# Shaping a minibinder for a DUF4783 protein

The target is a DUF4783 domain-containing protein from Sphingobacteriales bacterium UPWRP_1.

Target sequence: MKKLFWSAIVMVTFLLTMPMQAQSNINESVRTALKSGNAASLAQYLAANIDIVTPDDDDRFSKTEAVLKLSHFFAQYRPTSFVIKHETNAPNGARYLIGNLGTSGGIFRTSMLIRNNAIVEIAFEQ

Starting binder, the first reference: MPPLSEGDKKALRRNALRNAKHMLDEIDAEIKANPGDPEKLKELEEERKEVEEAFRDIMQAVADDQ

Modelled complex:
């Protein structure tokens, strides 16, 4: 048996198992980013312009500015846990997500609005 | 899955309305920037409709969570 045939079989198996994870992981990326306080990992899911609500911000920002504002919020209120409490979908791909972000400064209600597979608003409120 | 609290409903309604207003204002600005482009204007009117529908659907989903 030649090594080339073995390599082709393994490569096909990997290709079949990877695509589903990439397409369904916005919630996983949100959970990971919020639990770790890593705003940069959200960037690929943010709309070009996005509304950010925190104790210090209530405004519309570019994606680049939004990452900086989220990073600042996480530095000020260091995350310790994140739990999704409720989510829904609408017929045209609009949906929302509500969760609780546990932080060094207390629990924040976290809400996200998602349209066309992009986050258009993130709010952290007490 | 537990129902939304009144605080959750209030936050979602306020945030959805604010987001819709911001998005519609951007679409309106783009319409003003493209007065002689019929295909662009058609695209922008469809986008406006989608934003309004998304807002209405979110508000209905919040209302139905009782």
């Amino acid at each position: 048996m030649k090594k080339l045939f073995w390599s082709a079989i393994v490569m096909v198996t990997f290709l079949l198992t990877m695509p589903m994870q990439a397409q369904s992981n916005i919630n996983e990326s949100v959970r990971t980013a919020l639990k770790s306080g890593n705003a940069a990992s959200l960037a690929q899911y943010l709309a070009a312009n996005i509304d950010i609500v925190t104790p210090d911000d209530d405004d519309r920002f570019s994606k680049t500015e939004a990452v900086l504002k989220l990073s600042h919020f996480f530095a000020q209120y260091r995350p310790t846990s994140f739990v999704i409490k409720h989510e829904t979908n609408a017929p045209n791909g609009a949906r929302y997500l509500i969760g609780n972000l546990g932080t060094s400064g207390g629990i924040f209600r976290t809400s996200m609005l998602i349209r066309n597979n992009a986050i258009v608003e993130i709010a952290f409120e007490q | 899955m537990p129902p939304l609290s009144e605080g959750d409903k209030k936050a979602l309604r306020r945030n959805a309305l604010r987001n819709a207003k911001h998005m519609l204002d951007e679409i309106d600005a783009e319409i003003k920037a493209n007065p002689g482009d019929p295909e662009k204007l058609k695209e922008l009117e469809e986008e406006r409709k989608e934003v309004e529908e998304a807002f209405r659907d979110i508000m209905q989903a919040v209302a139905d969570d009782q």

All structures and binding effects here are computed, not measured.

## 1. Glu50Asp/Ala54Thr/Val62Ile

On the binder's second helix, Glu50 forms a salt bridge with target Arg115, Ala54 grazes target Ala94, and Val62 rests on target Tyr96. Should Glu50Asp/Ala54Thr/Val62Ile be avoided?

No, it boosts predicted binding and becomes the reference. Asp50 and Ile62 keep the existing partners, while Thr54 hydrogen-bonds to target Asn92 and touches target Arg115. Binder Ala16 also gains contact with target Tyr96. Threonine's hydroxyl may help, but no replacement can take individual credit.

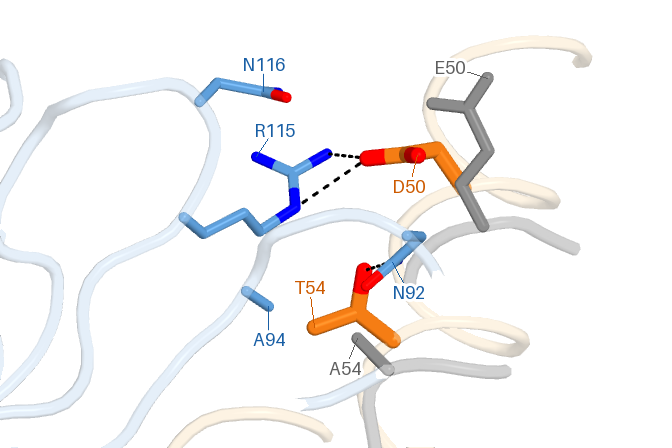
Ala54Thr and Glu50Asp, with old side chains gray, new ones orange, and target Asn92, Ala94, Arg115 and Asn116 blue. Throughout, dashed lines are the polar contacts of just the one model drawn; the discussion ignores those that don't recur across predictions.

## 2. Val51Phe

Binder Val51, on the second helix, just reaches target Arg115. If Val51Phe were the only difference from the reference, would binding stay the same?

No, it is predicted to fall sharply. The ring lies against target Arg115, but binder Ala16 loses target Tyr96, suggesting that the added bulk shifts the fit.

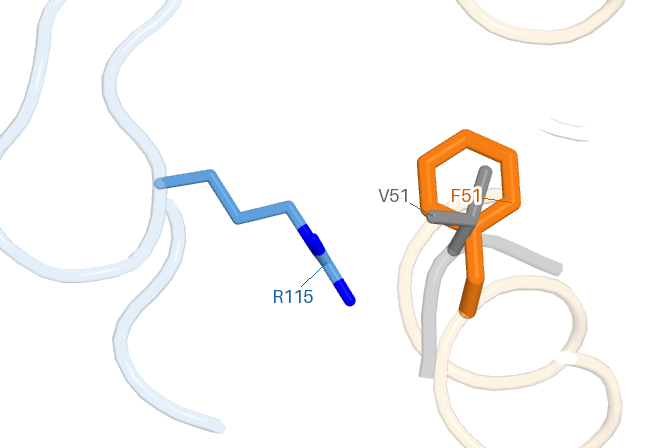
Val51Phe beside target Arg115.

## 3. Leu4Lys

Leu4, in the binder's opening loop, nestles against target His86 and Ile98. How does Leu4Lys alter the interaction?

The modelled interaction is greatly diminished, and the binder cannot be placed reliably. A charge probably suits this partly hydrophobic patch poorly.

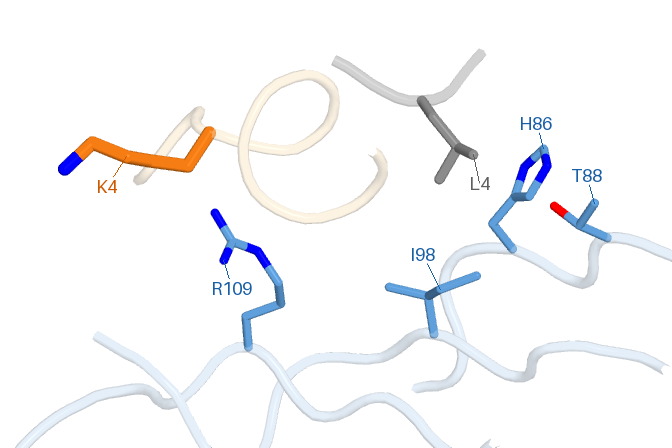
Leu4Lys overlaid on the earlier pose, near target His86 and Ile98.

## 4. Glu26Lys

Glu26, on the binder's first helix, forms a salt bridge with target Arg60. Should Glu26Lys be avoided?

Yes, predicted binding drops steeply. Lysine still touches target Arg60, but the salt bridge is gone, and the like charges presumably repel.

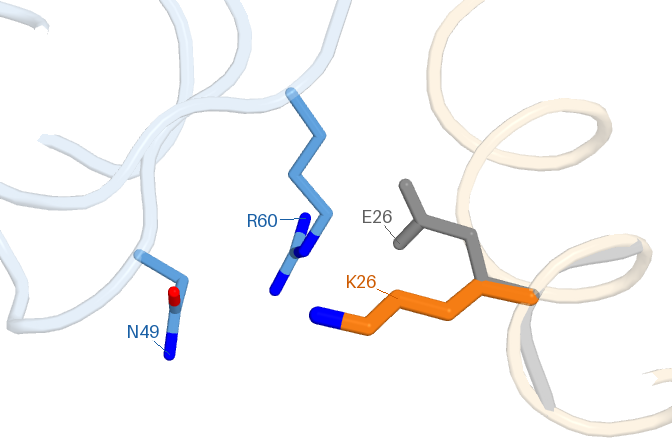
Glu26Lys near target Asn49 and Arg60, with the old binder overlaid on the new pose.

## 5. Met1Gln

The binder's terminal Met1 lies along target Ile84, Lys85 and His86. With only Met1Gln changed, would binding stay the same?

No, it is expected to increase, and this candidate becomes the reference. Gln1 stays against target His86 and hydrogen-bonds to the backbone of target Glu87, so its amide may anchor the loop to that strand.

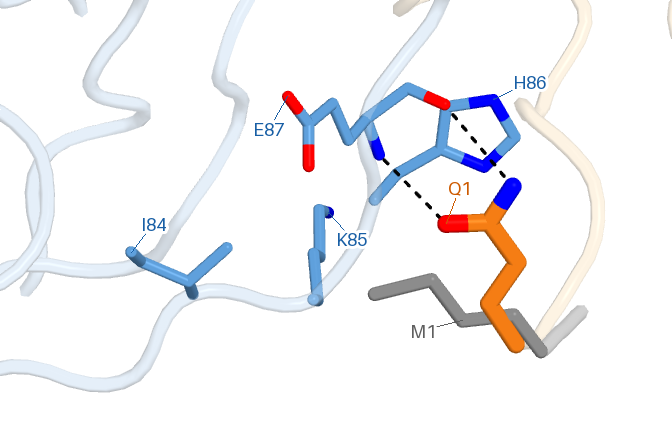
Met1Gln beside target Ile84, Lys85, His86 and Glu87.

## 6. Gly7His/Ile58Trp/Ile62Asn

Binder Gly7 and Ile62 only brush target Arg109 and Thr88, respectively, while second-helix Ile58 sits among target Ala90, Arg95, Tyr96 and Leu113. What does Gly7His/Ile58Trp/Ile62Asn do to the interaction?

It greatly weakens the predicted interaction, leaving no dependable pose. Tryptophan may overfill isoleucine's space, though the other replacements could also be responsible.

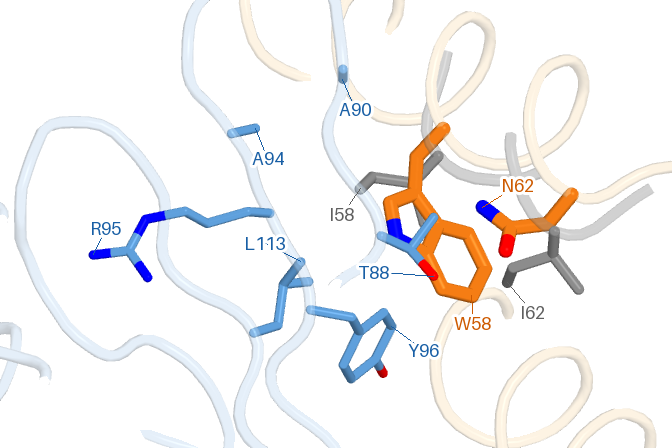
Ile58Trp and Ile62Asn overlaid on the earlier pose, near target Thr88, Ala90, Tyr96 and Leu113.

## 7. Gln1Arg/Leu12Ile/Glu26Lys

Binder Gln1 engages target His86 and Glu87, first-helix Leu12 rests on target Tyr96 and Ile98, and binder Glu26 pairs with target Arg60. Is Gln1Arg/Leu12Ile/Glu26Lys one to avoid?

Yes, computed binding plunges, and the pose is uncertain. Glu26Lys was damaging alone, so this says little about its companions.

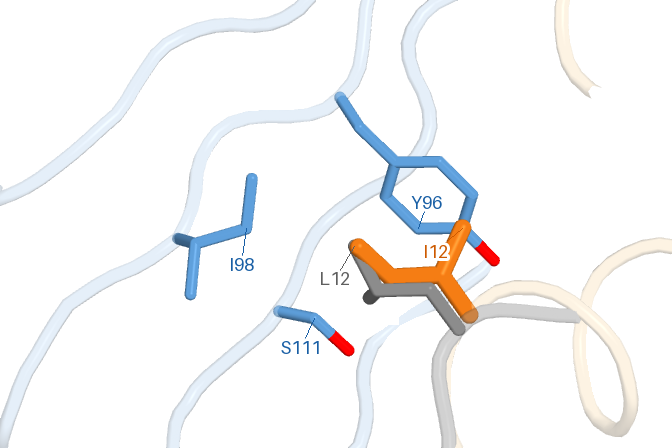
Leu12Ile overlaid on the earlier pose, near target Tyr96, Ile98 and Ser111.

## 8. Ile58Val

Binder Ile58 reaches target Ala90, Arg95, Tyr96 and Leu113. Would binding hold steady with Ile58Val alone?

No, it is predicted to decrease. Of those partners, valine keeps only Tyr96. One carbon smaller, it probably underfills the space.

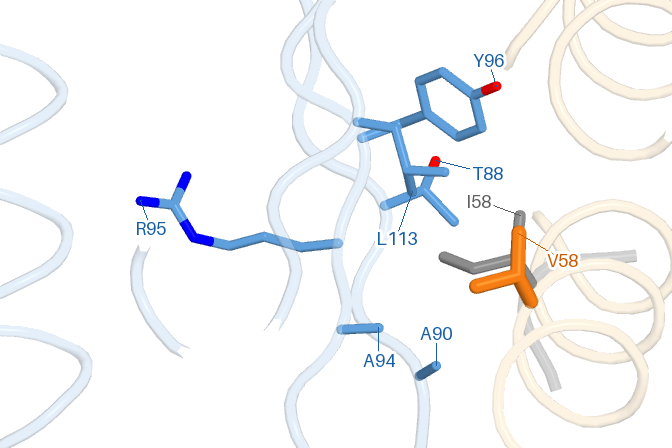
Ile58Val among target Ala90, Arg95, Tyr96 and Leu113.

## 9. Arg18Tyr

Arg18, on the binder's first helix, makes a salt bridge with target Asp58. How does Arg18Tyr affect the interaction?

The computed interaction is much weaker, with no trustworthy placement. The likely cost is the charge pairing, which neutral tyrosine cannot supply.

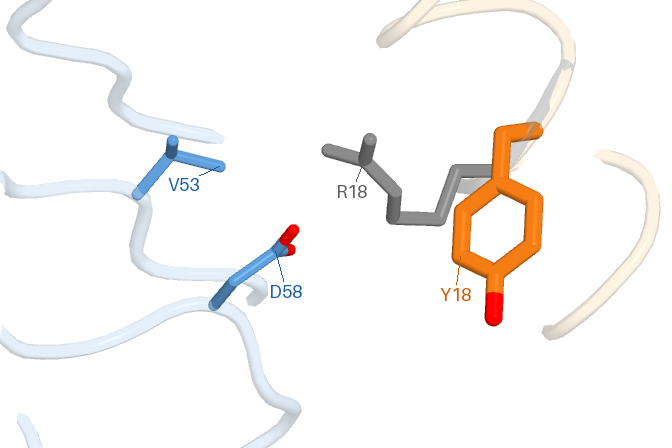
Arg18Tyr overlaid on the earlier pose, near target Val53 and Asp58.

## 10. Leu4Phe

Binder Leu4 touches target His86 and Ile98. Should Leu4Phe be avoided?

Yes, modelled binding drops sharply. Phenylalanine keeps those partners, but binder Gln1 and Pro2 lose their hydrogen bonds to the target, and binder Asp8 loses its salt bridge with target Lys85. The larger ring may displace the loop.

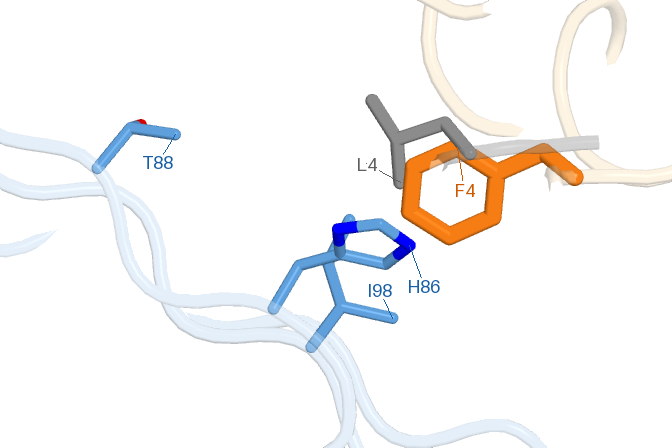
Leu4Phe beside target His86, Thr88 and Ile98.

## 11. Asp8Ser

Early in the binder's first helix, Asp8 forms salt bridges with target Lys85 and Arg109. If Asp8Ser were the only change, would binding remain the same?

No, it is expected to fall steeply, and the pose becomes unreliable. Uncharged serine is probably a poor partner for this positive patch.

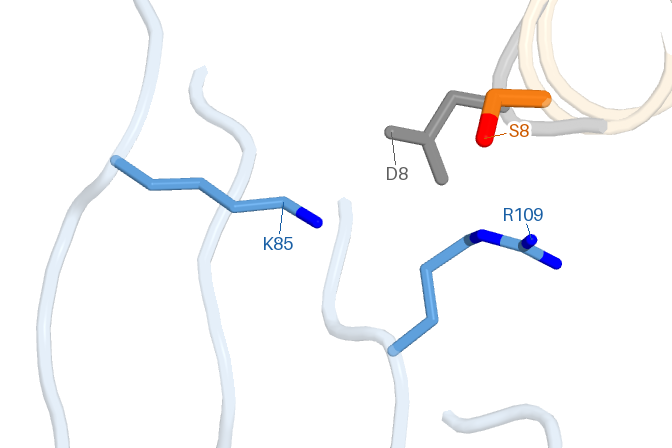
Asp8Ser overlaid on the earlier pose, near target Lys85 and Arg109.

## 12. Gly7Asp

Gly7, on the binder's first helix, makes only glancing contact with target Arg109. How does Gly7Asp alter the interaction?

The predicted interaction is enhanced, making this candidate the reference. Asp7 still only skims that arginine, while contact with target Ile98 passes from binder Leu4 to Asp8. The contacts do not clearly explain the gain; longer-range charge attraction is one possibility.

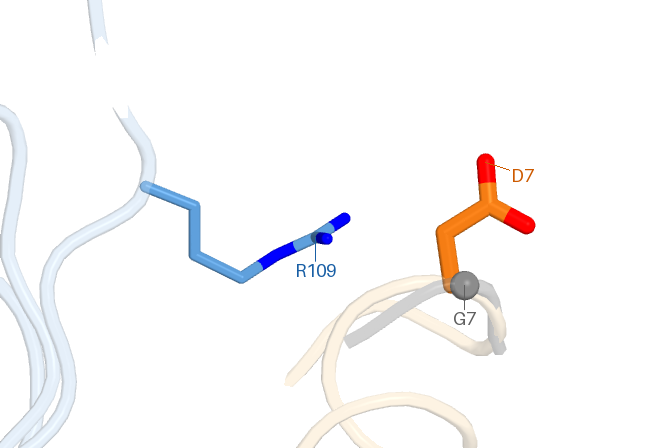
Gly7Asp beside target Arg109.

## 13. Pro2Gly/Asn15Gly/Glu26Lys

The backbone of binder Pro2 hydrogen-bonds to target His86. On the first helix, Asn15 touches target Glu121 and hydrogen-bonds to target Glu125, while Glu26 pairs with target Arg60. Should Pro2Gly/Asn15Gly/Glu26Lys be avoided?

Yes, predicted binding is far weaker. Gly2 adds a backbone hydrogen bond with target Lys85, but Gly15 hardly reaches the target and Lys26 has no lasting partner. Glycine may loosen the helix, although the charge reversal could suffice.

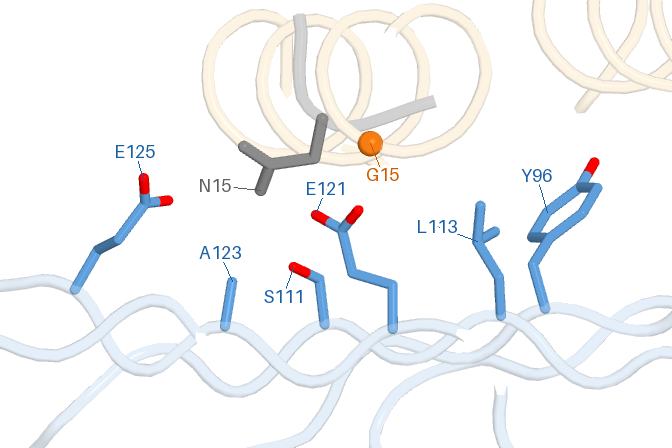
Asn15Gly near target Leu113, Glu121 and Glu125.

## 14. Leu4Tyr

Binder Leu4 now rests only on target His86. Would binding be unchanged with Leu4Tyr alone?

No, a large decrease is predicted. Yet tyrosine hydrogen-bonds to target His86 and Thr88 and touches target Ile98. Binder Ile58 loses target Ala90, hinting that bulk disturbs the fit, but the contacts explain this result poorly.

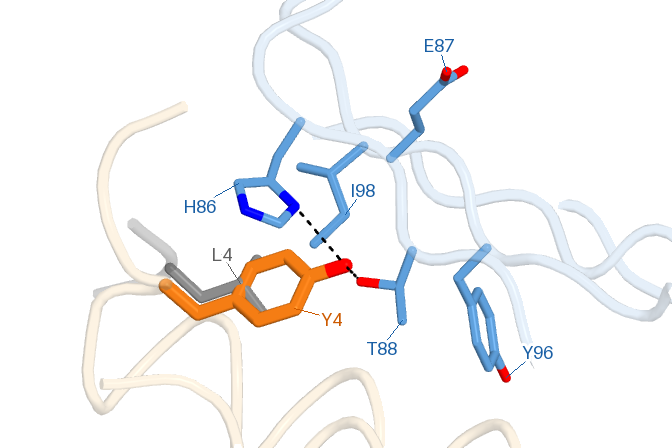
Leu4Tyr beside target His86, Thr88 and Ile98.

## 15. Ala16Gln

Ala16, on the binder's first helix, presses against target Tyr96 and hydrogen-bonds to it through the backbone. What does Ala16Gln do to the interaction?

The modelled interaction is severely diminished, with no convincing pose. Such a close approach probably leaves no room for glutamine.

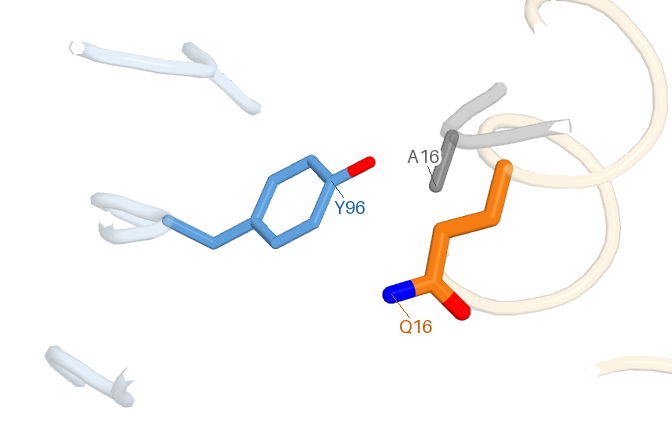
Ala16Gln beside target Tyr96.

## 16. Pro2Thr/Leu4Val/Ala16Gln

Binder Pro2 and Leu4 meet target His86, and binder Ala16 meets target Tyr96. Is Pro2Thr/Leu4Val/Ala16Gln one to avoid?

Yes, expected binding drops greatly, and placement is uncertain. Ala16Gln could account for this, so the loop replacements cannot be judged separately.

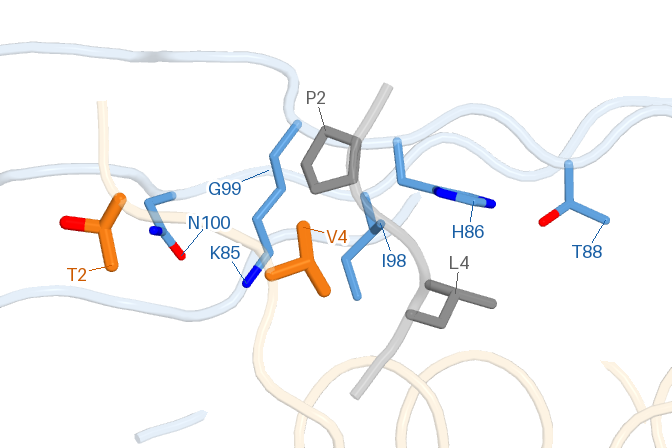
Leu4Val and Pro2Thr overlaid on the earlier pose, near target Lys85, His86 and Ile98.

## What this target wants

The best design is candidate 12, which carries Met1Gln/Gly7Asp/Glu50Asp/Ala54Thr/Val62Ile and is predicted to bind far better than the start.

Final sequence: QPPLSEDDKKALRRNALRNAKHMLDEIDAEIKANPGDPEKLKELEEERKDVEETFRDIMQAIADDQ

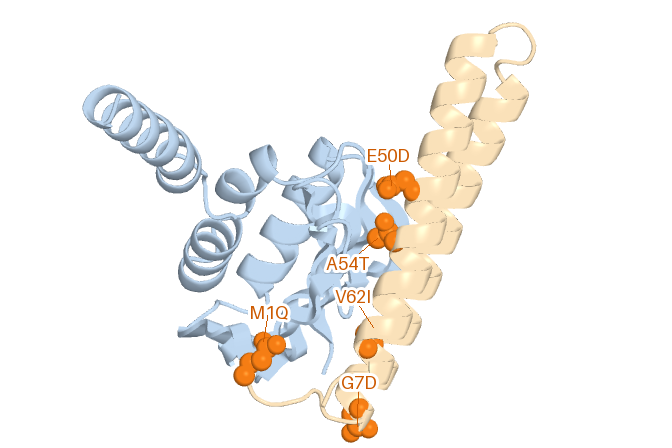
The final complex, with the target pale blue, the binder pale orange and side chains changed from the start as orange spheres.

The predictions favor closely fitted nonpolar side chains around target Tyr96: a small binder Ala16, a space-filling Ile58 and probably Leu12, which was never varied alone.

Around that core, they favor complementary charges: binder Asp8 facing target Lys85 and Arg109, binder Arg18 facing target Asp58, and binder Glu26 facing target Arg60. In the binder, Gln1 and Asp7 each help individually, while Asp50, Thr54 and Ile62 are supported only as a group. Its Asn15, Asn19 and His22 supply modelled hydrogen bonds whose separate value is untested.

The predictions argue against breaking those charge pairs, shrinking binder Ile58, enlarging binder Ala16 or Val51, and trading binder Leu4 for lysine or an aromatic ring, even one that adds contacts.